# Side-chain swaps in a minibinder for CysO

The target is the sulfur carrier protein CysO from Aminivibrio sp.

Target sequence: MEPLPGIPGRGFFAALEKRPFFGYHVSMIKVLFFATIRDYTREKETVAEGSGTVGDLLLELSDRYGGEFRDEAFDGDTISDRVIVLVNGRHIAHTGGAETRLSEGDTVAVFPIIGGG

Starting binder: QFPEDVKEQMKLLEKEGLMEDDREMLKKGYAKLKKSKKPTEKDREQFLRIMREVLEEKRAAAQ

A model of the two together, with the target as the first chain:
Amino acid sequence: MEPLPGIPGRGFFAALEKRPFFGYHVSMIKVLFFATIRDYTREKETVAEGSGTVGDLLLELSDRYGGEFRDEAFDGDTISDRVIVLVNGRHIAHTGGAETRLSEGDTVAVFPIIGGG
Amino acid sequence: QFPEDVKEQMKLLEKEGLMEDDREMLKKGYAKLKKSKKPTEKDREQFLRIMREVLEEKRAAAQ
């Protein structure tokens, strides 16, 4: 497949080899935030560009919302045990943890741990 | 008092047709709170807030 079949005005190699045009590699993921997570993000929901896995999504959200979100969502490089993450209503422990794959139209919900203690 | 308002919210969530994993998550959180000899008011408030917010999202999605 040739990179630029008759579409003038688009980037040459770079558009097709490094980061294809918007819409080819990006899954749009709806993300819901609950309880104290919602307090850190200051919104109850957002739409994010999925990077393939739940772990990648949470890293993107950490960049977007800052340190309070990151400190709750991560313990070092791993998803912390202080949050519960569901994908389409399923806990990621059942689907591969941080390696759980995301698809276009998925809904991800992020909760703080229930029962604190 | 504490178990009663949590029980009432659990009944409402069950009527709204929670997904199996949503239900199990909330049941585990409830059981953890029941086992605590001294659950904090903050823990109870967070649990009830989560339940209320989940219900709100389920109802909004049904609209």

All structures and binding outcomes here were predicted from models of the complex, and none was measured.

1. The first candidate changed binder Asp22 to Ile and Glu53 to Asn. Asp22 had rested against target Leu86, while Glu53 touched target Phe34, Ala35's backbone and Arg38. Predicted affinity rose, and this became the parent, the design on which further swaps were made. Asn53 kept its neighbors but lost a salt bridge to Arg38. Ile22 plausibly suited the greasy Leu86 better than a charge did, though neither swap was tested alone.

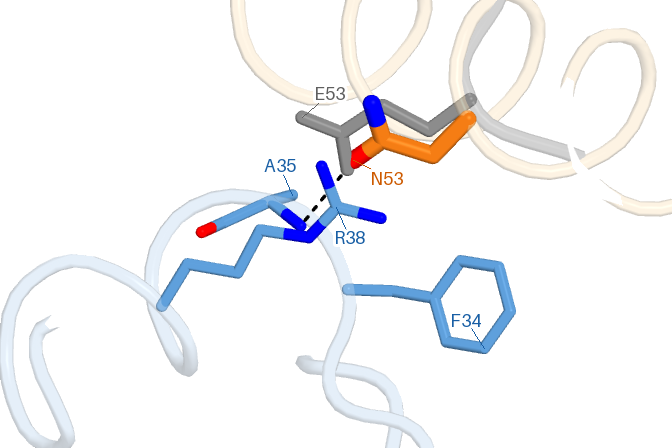
Glu53 to Asn beside target Phe34, Ala35 and Arg38, with the old side chain gray, the new one orange and target residues blue. Throughout, dashed lines are the polar contacts of just the one model drawn; the text counts only contacts that most of the models share.

2. Binder Arg49, which hydrogen-bonded to the backbone of target Ala35 and formed a salt bridge with target Asp39, was swapped to His. The predicted effect was strongly negative, and no reliable complex emerged. Histidine is shorter and mostly uncharged, so it probably could not maintain those links.

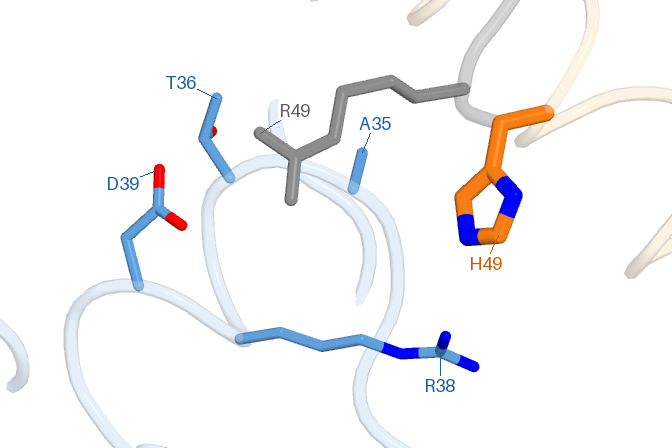
Arg49 to His near target Ala35, Arg38 and Asp39.

3. Next came binder Lys32 to Tyr and Asn53 to Trp. The lysine had bonded to the backbone of target Gly115, and the asparagine to that of target Ala35, beside Phe34 and Arg38. Predicted affinity fell sharply. The binder's placement became uncertain, perhaps because the bulky rings crowded the interface or disrupted those bonds.

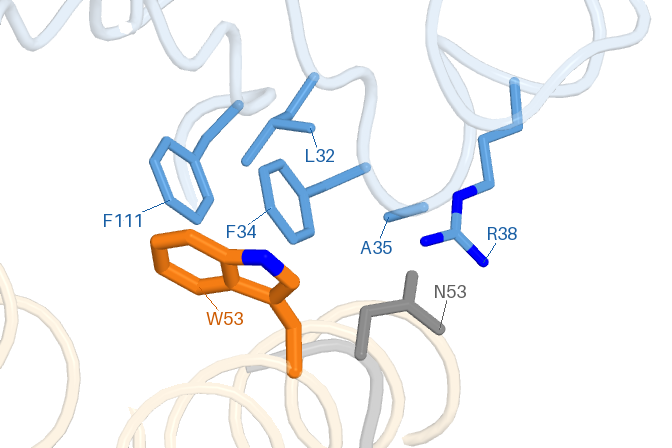
Asn53 to Trp near target Phe34, Ala35 and Arg38.

4. This candidate paired Met19 to Ser with Ala61 to Ile. The binder's Met19 had leaned on target Gly89 from a loop, and its Ala61 had no lasting contact. The predicted effect was strongly positive, making this the new parent. Ser19 hydrogen-bonded to Gly89's backbone, while Ile61 met target Phe34 and made its own backbone bond with Gly89. Securing that target loop may have helped, but the credit cannot be divided.

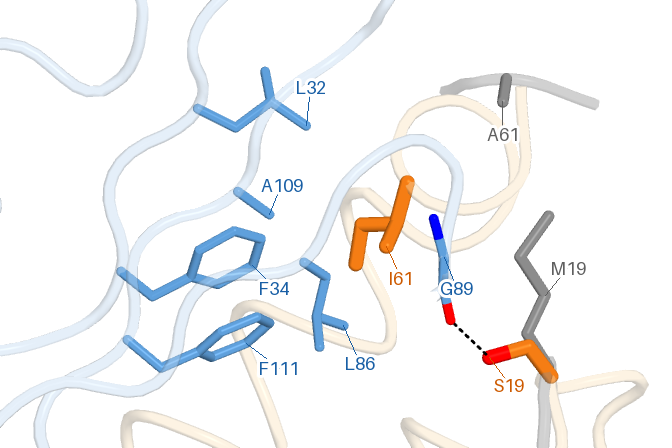
Met19 to Ser and Ala61 to Ile, with target Phe34, Leu86 and Gly89.

5. Three binder swaps followed: Pro3 to Lys, Glu4 to Lys and Gln46 to Glu. Only Gln46 had engaged the target, bonding to Thr36 and touching Pro112. Predicted affinity held about level, so the parent stayed. The lysines made no steady contact. Glu46 added a bond to Thr36's backbone but left Pro112, and binder Ile61 lost its backbone bond, so gains and losses may have canceled.

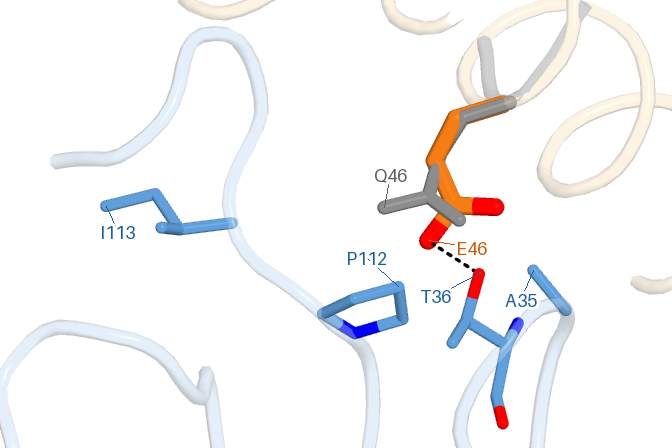
Gln46 to Glu near target Thr36 and Pro112.

6. Pro3 to Lys and Glu4 to Lys returned, now with Pro39 to Ala. None of these binder positions had been in steady contact with the target. Predicted affinity rose, and all three were carried forward. The new residues also stayed clear of the target, so their contacts do not explain the gain. Elsewhere, binder Glu56 paired with target Lys44, and binder Glu57 traded Lys44 for target Arg38, while binder Ile61 slipped off target Phe34.

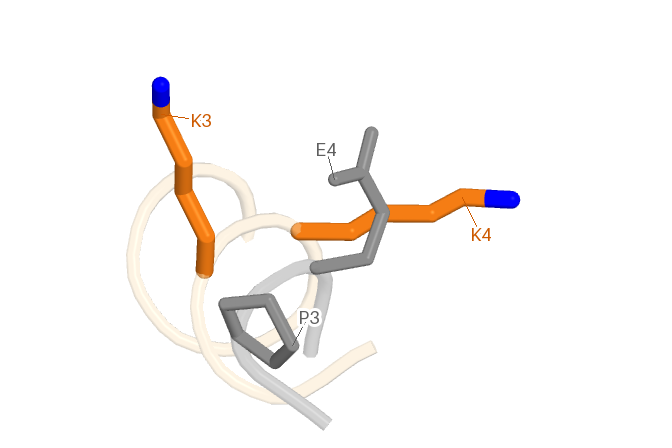
Pro3 to Lys and Glu4 to Lys, with no target residue near enough to draw.

7. The binder then took Ile22 to His, Leu33 to Ser and Glu57 to Trp. Ile22 had touched target Leu86, Leu33 had touched target Ile114, and Glu57 had lain on target Leu32 and Phe34 while pairing with Arg38. The predicted effect was heavily negative. His22 stayed on Leu86, Ser33 only grazed Ile114, and Trp57 retained just Leu32. Weaker hydrophobic packing and the missing salt bridge could both have contributed.

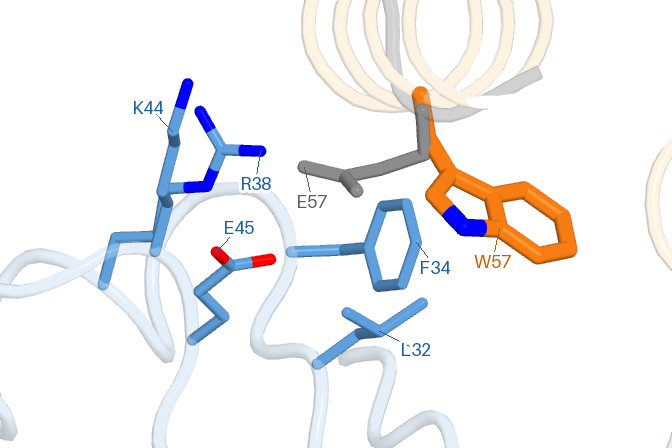
Glu57 to Trp near target Leu32, Phe34 and Arg38.

8. This candidate combined binder Asp21 to Leu, Met25 to Tyr and Arg49 to Leu. Asp21 had held target Arg90 by a salt bridge and hydrogen-bonded to His94 and the His91 backbone. Met25 had covered target Ile84, Phe111 and Ile114, and Arg49 had gripped target Ala35 and Asp39. Predicted affinity dropped steeply. Tyr25 kept its packing and bonded to target Pro112's backbone, but both leucines offered only nonpolar contact, probably a poor exchange for the lost bonds.

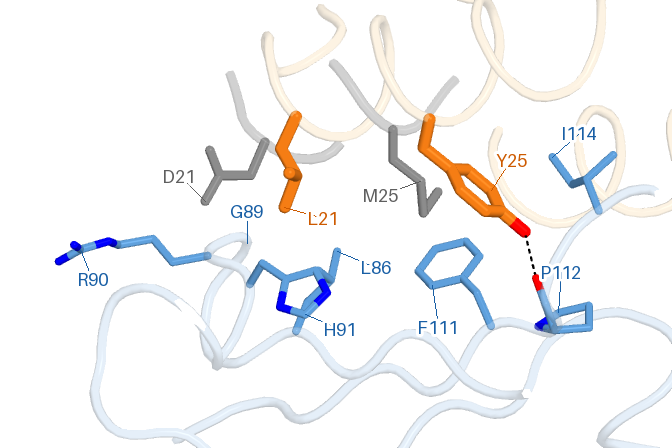
Asp21 to Leu and Met25 to Tyr, with target Arg90, His91, Phe111 and Pro112.

9. Binder Phe47, which sat against target Ile114, was swapped to Leu. The predicted effect was positive, and this candidate became the parent. Leu47 touched the same residue, so the contacts offer no clear explanation. A smaller, more flexible side chain may simply have fitted better.

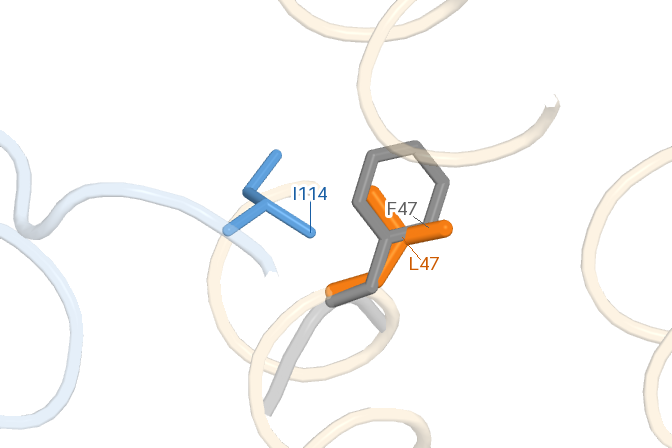
Phe47 to Leu beside target Ile114.

10. Binder Asp21 to Gln came with Val54 to Ala. The aspartate had linked target Arg90, His91 and His94, and the valine had nestled against target Phe34 and Phe111. Predicted affinity fell a long way. Gln21 reached Arg90's backbone but lost the salt bridge and both histidine bonds, while Ala54 hardly reached Phe34. Binder Ser19 also lost its bond to target Gly89. Both the polar and the hydrophobic patch seem to have loosened.

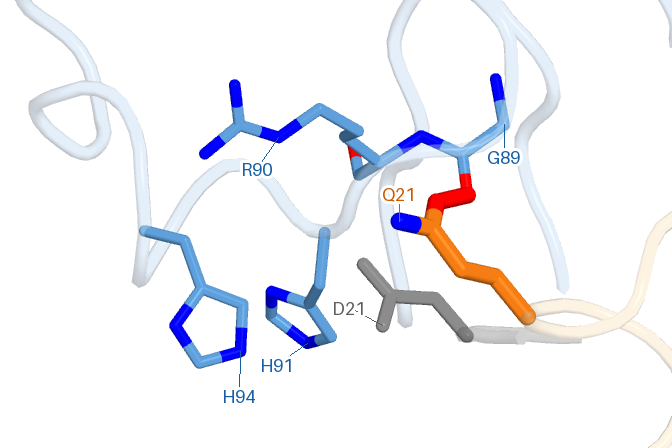
Asp21 to Gln among target Gly89, Arg90, His91 and His94.

11. Two binder acids were replaced, Asp21 to Asn and Glu56 to Lys. Asp21 had paired with target Arg90, and Glu56 with target Arg38 and Lys44. A large negative effect was predicted. Asn21 shifted to target Gly89, binder Ser19 lost its bond there, and Lys56 found no steady partner. Asparagine closely matches aspartate in shape, which suggests that charge mattered, although Lys56 may also have been repelled by the basic patch.

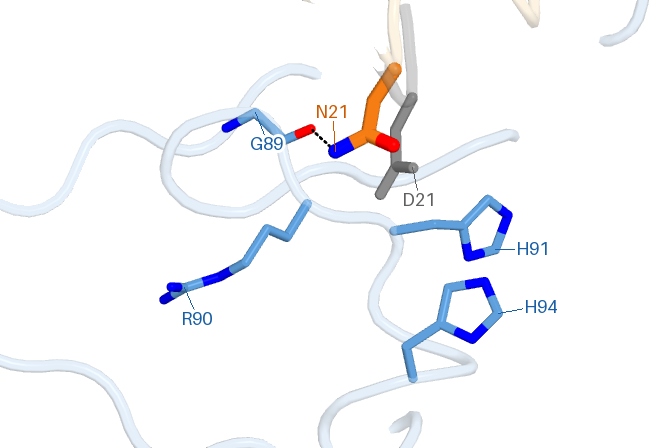
Asp21 to Asn near target Gly89, Arg90 and His91.

12. Here the binder received Asp21 to Trp, Leu33 to Ile and Glu57 to Leu. The old residues had touched, respectively, the target's Arg90 and nearby histidines, its Ile114, and its Leu32 and Phe34. Predicted affinity fell markedly. Trp21 lay on target Leu86 and His91 without the polar bonds, Ile33 moved to target Gly115, and Leu57 kept the earlier packing. Losing Asp21's network was again a likely cost.

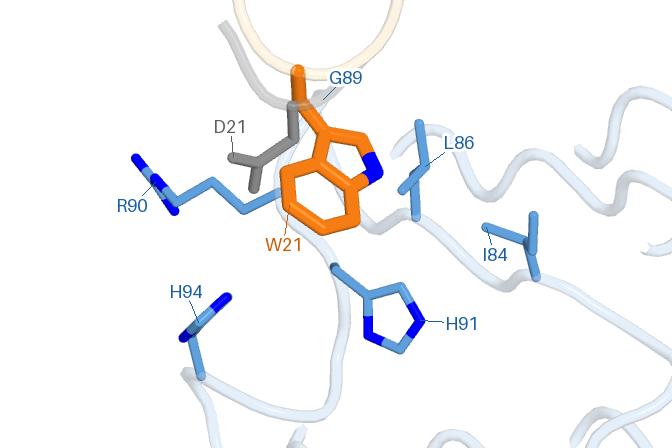
Asp21 to Trp near target Leu86, Arg90 and His91.

13. Binder Lys32 to Asn was paired with Asp43 to Ser. Lys32 had hydrogen-bonded to the backbone of target Gly115, which Asp43 only brushed. The predicted effect was negative. Neither replacement held a contact, and asparagine was probably too short to reach the target's glycine-rich tail.

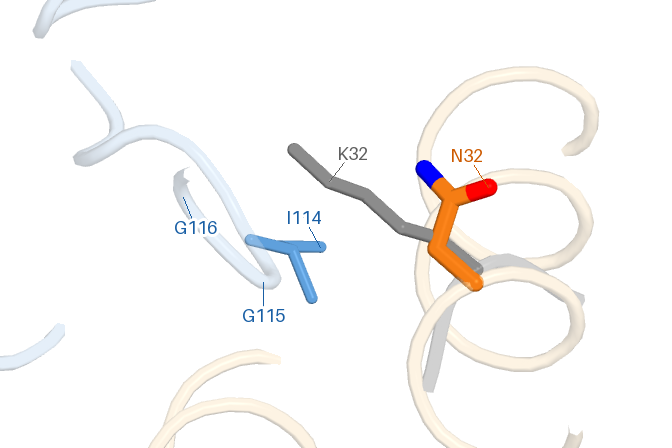
Lys32 to Asn near target Ile114, Gly115 and Gly116.

14. Met25 to Tyr reappeared alongside Leu47 to Ile. In the parent, binder Met25 touched target Ile84 and Phe111, and binder Leu47 touched target Ile114. Predicted affinity was essentially unchanged, and neither swap was kept. Ile47 stayed on Ile114, while Tyr25 added contact with it and a bond to target Pro112's backbone. Tyrosine thus looked tolerable, pointing to the leucines as the likelier trouble in candidate 8.

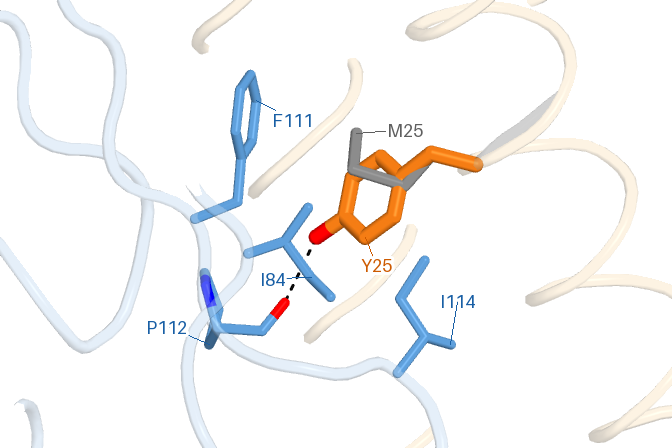
Met25 to Tyr among target Ile84, Phe111, Pro112 and Ile114.

15. This candidate changed binder Ile50 to Tyr and Glu56 to Met. Ile50 had been tucked against target Phe111, Pro112 and Ile114, and Glu56 had bridged target Arg38 and Lys44. The predicted effect was severely negative, with no dependable binding arrangement. Tyrosine may have overfilled a snug site, and methionine could not supply the charge pairing.

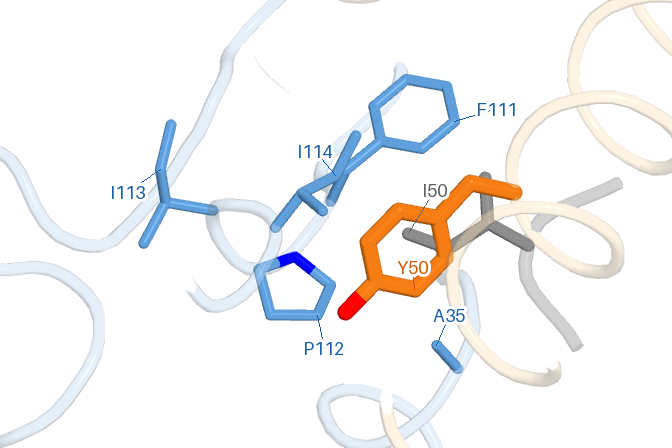
Ile50 to Tyr beside target Phe111, Pro112 and Ile114.

16. Binder Gly29 to Tyr, Lys32 to Phe and Glu56 to Gln were tried together. Gly29 had grazed target Ile114, Lys32 had bonded to target Gly115, and Glu56 had paired with target Arg38 and Lys44. Predicted affinity plunged, and the complex could not be modeled with confidence. Crowding near the target's tail and the loss of charged side chains were both plausible causes.

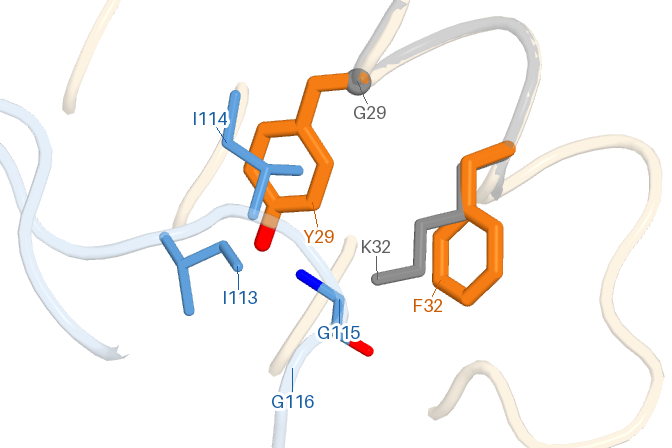
Lys32 to Phe and Gly29 to Tyr near target Ile114 and Gly115, overlaid on the parent's pose.

17. Binder Val54, in contact with target Phe34 and Phe111, was swapped to Ile. The predicted effect was roughly neutral, so valine stayed. Ile54 met the same rings, suggesting that there was room for an extra methyl group but little reward for it.

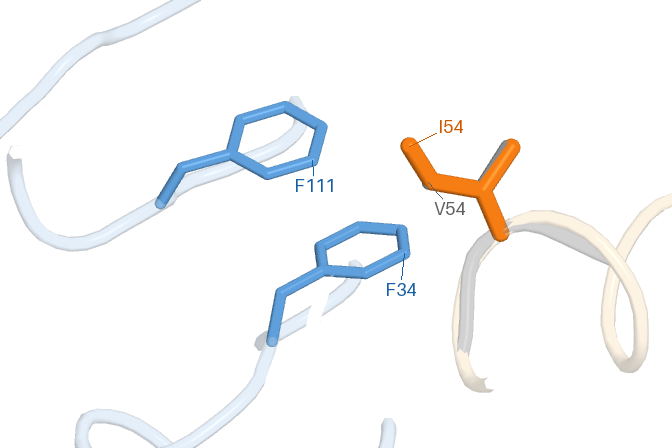
Val54 to Ile against target Phe34 and Phe111.

18. The binder took Gly29 to Ala, Leu47 to Phe and Glu57 to Leu. Gly29 had skimmed target Ile114, Leu47 had rested on it, and Glu57 had lain across target Leu32 and Phe34, near the like-charged Glu45. Predicted affinity fell substantially. Ala29 and Phe47 both touched Ile114, Leu57 kept its packing, and binder Lys32 lost its bond to target Gly115. Added bulk may have displaced the tail, and Phe47 undid an earlier gain, but no single cause was isolated.

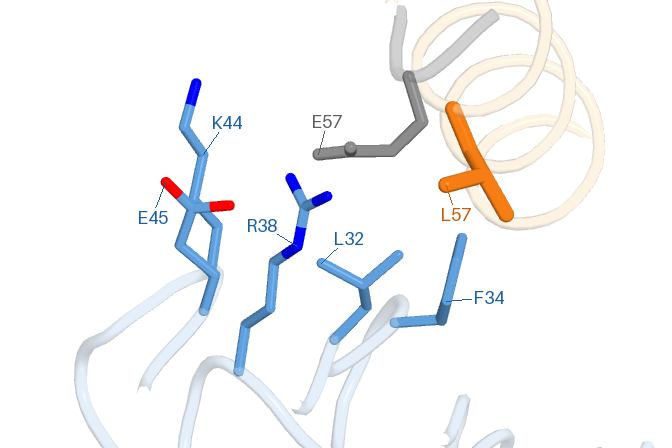
Glu57 to Leu near target Leu32, Phe34 and Glu45.

The best design overall was candidate 9, with a confidently modeled interface and a predicted affinity far above the start. It carried Pro3 to Lys, Glu4 to Lys, Met19 to Ser, Asp22 to Ile, Pro39 to Ala, Phe47 to Leu, Glu53 to Asn and Ala61 to Ile.

Final binder: QFKKDVKEQMKLLEKEGLSEDIREMLKKGYAKLKKSKKATEKDREQLLRIMRNVLEEKRAIAQ

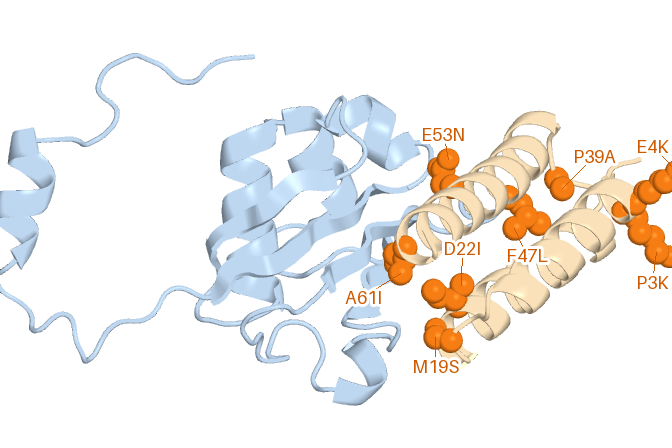
The final complex, with the target pale blue, the binder pale orange and side chains that differ from the start as orange spheres.

For the hydrophobic face of CysO, the predictions favored mostly medium-sized nonpolar side chains. Binder Ile22 covered target Leu86, Met25 covered Ile84 and Phe111, and Val54 met Phe34 and Phe111. Around target Ile114 sat binder Leu33, Ile50 and Leu47, the last preferred over phenylalanine in a direct comparison. Isoleucine at binder position 54 and tyrosine at 25 appeared acceptable without adding anything.

Around that face, the predictions favored specific polar partners: binder Asp21 for target Arg90, His91 and His94, Arg49 for Ala35 and Asp39, and Glu56 for Arg38 and Lys44. Binder Ser19, Lys32 and Asn53 bonded to the target backbone at Gly89, Gly115 and Ala35, respectively, and Gln46 bonded to target Thr36.

The predictions argued against replacing binder Asp21, Lys32, Arg49, Glu56 or Glu57, shrinking Leu33 or Val54, and putting aromatic rings at binder positions 29, 50 or 53. Of those warnings, only the one about Arg49 rested on a swap made alone. Overall, the models favored a closely fitted hydrophobic center with its surrounding salt bridges and backbone bonds intact.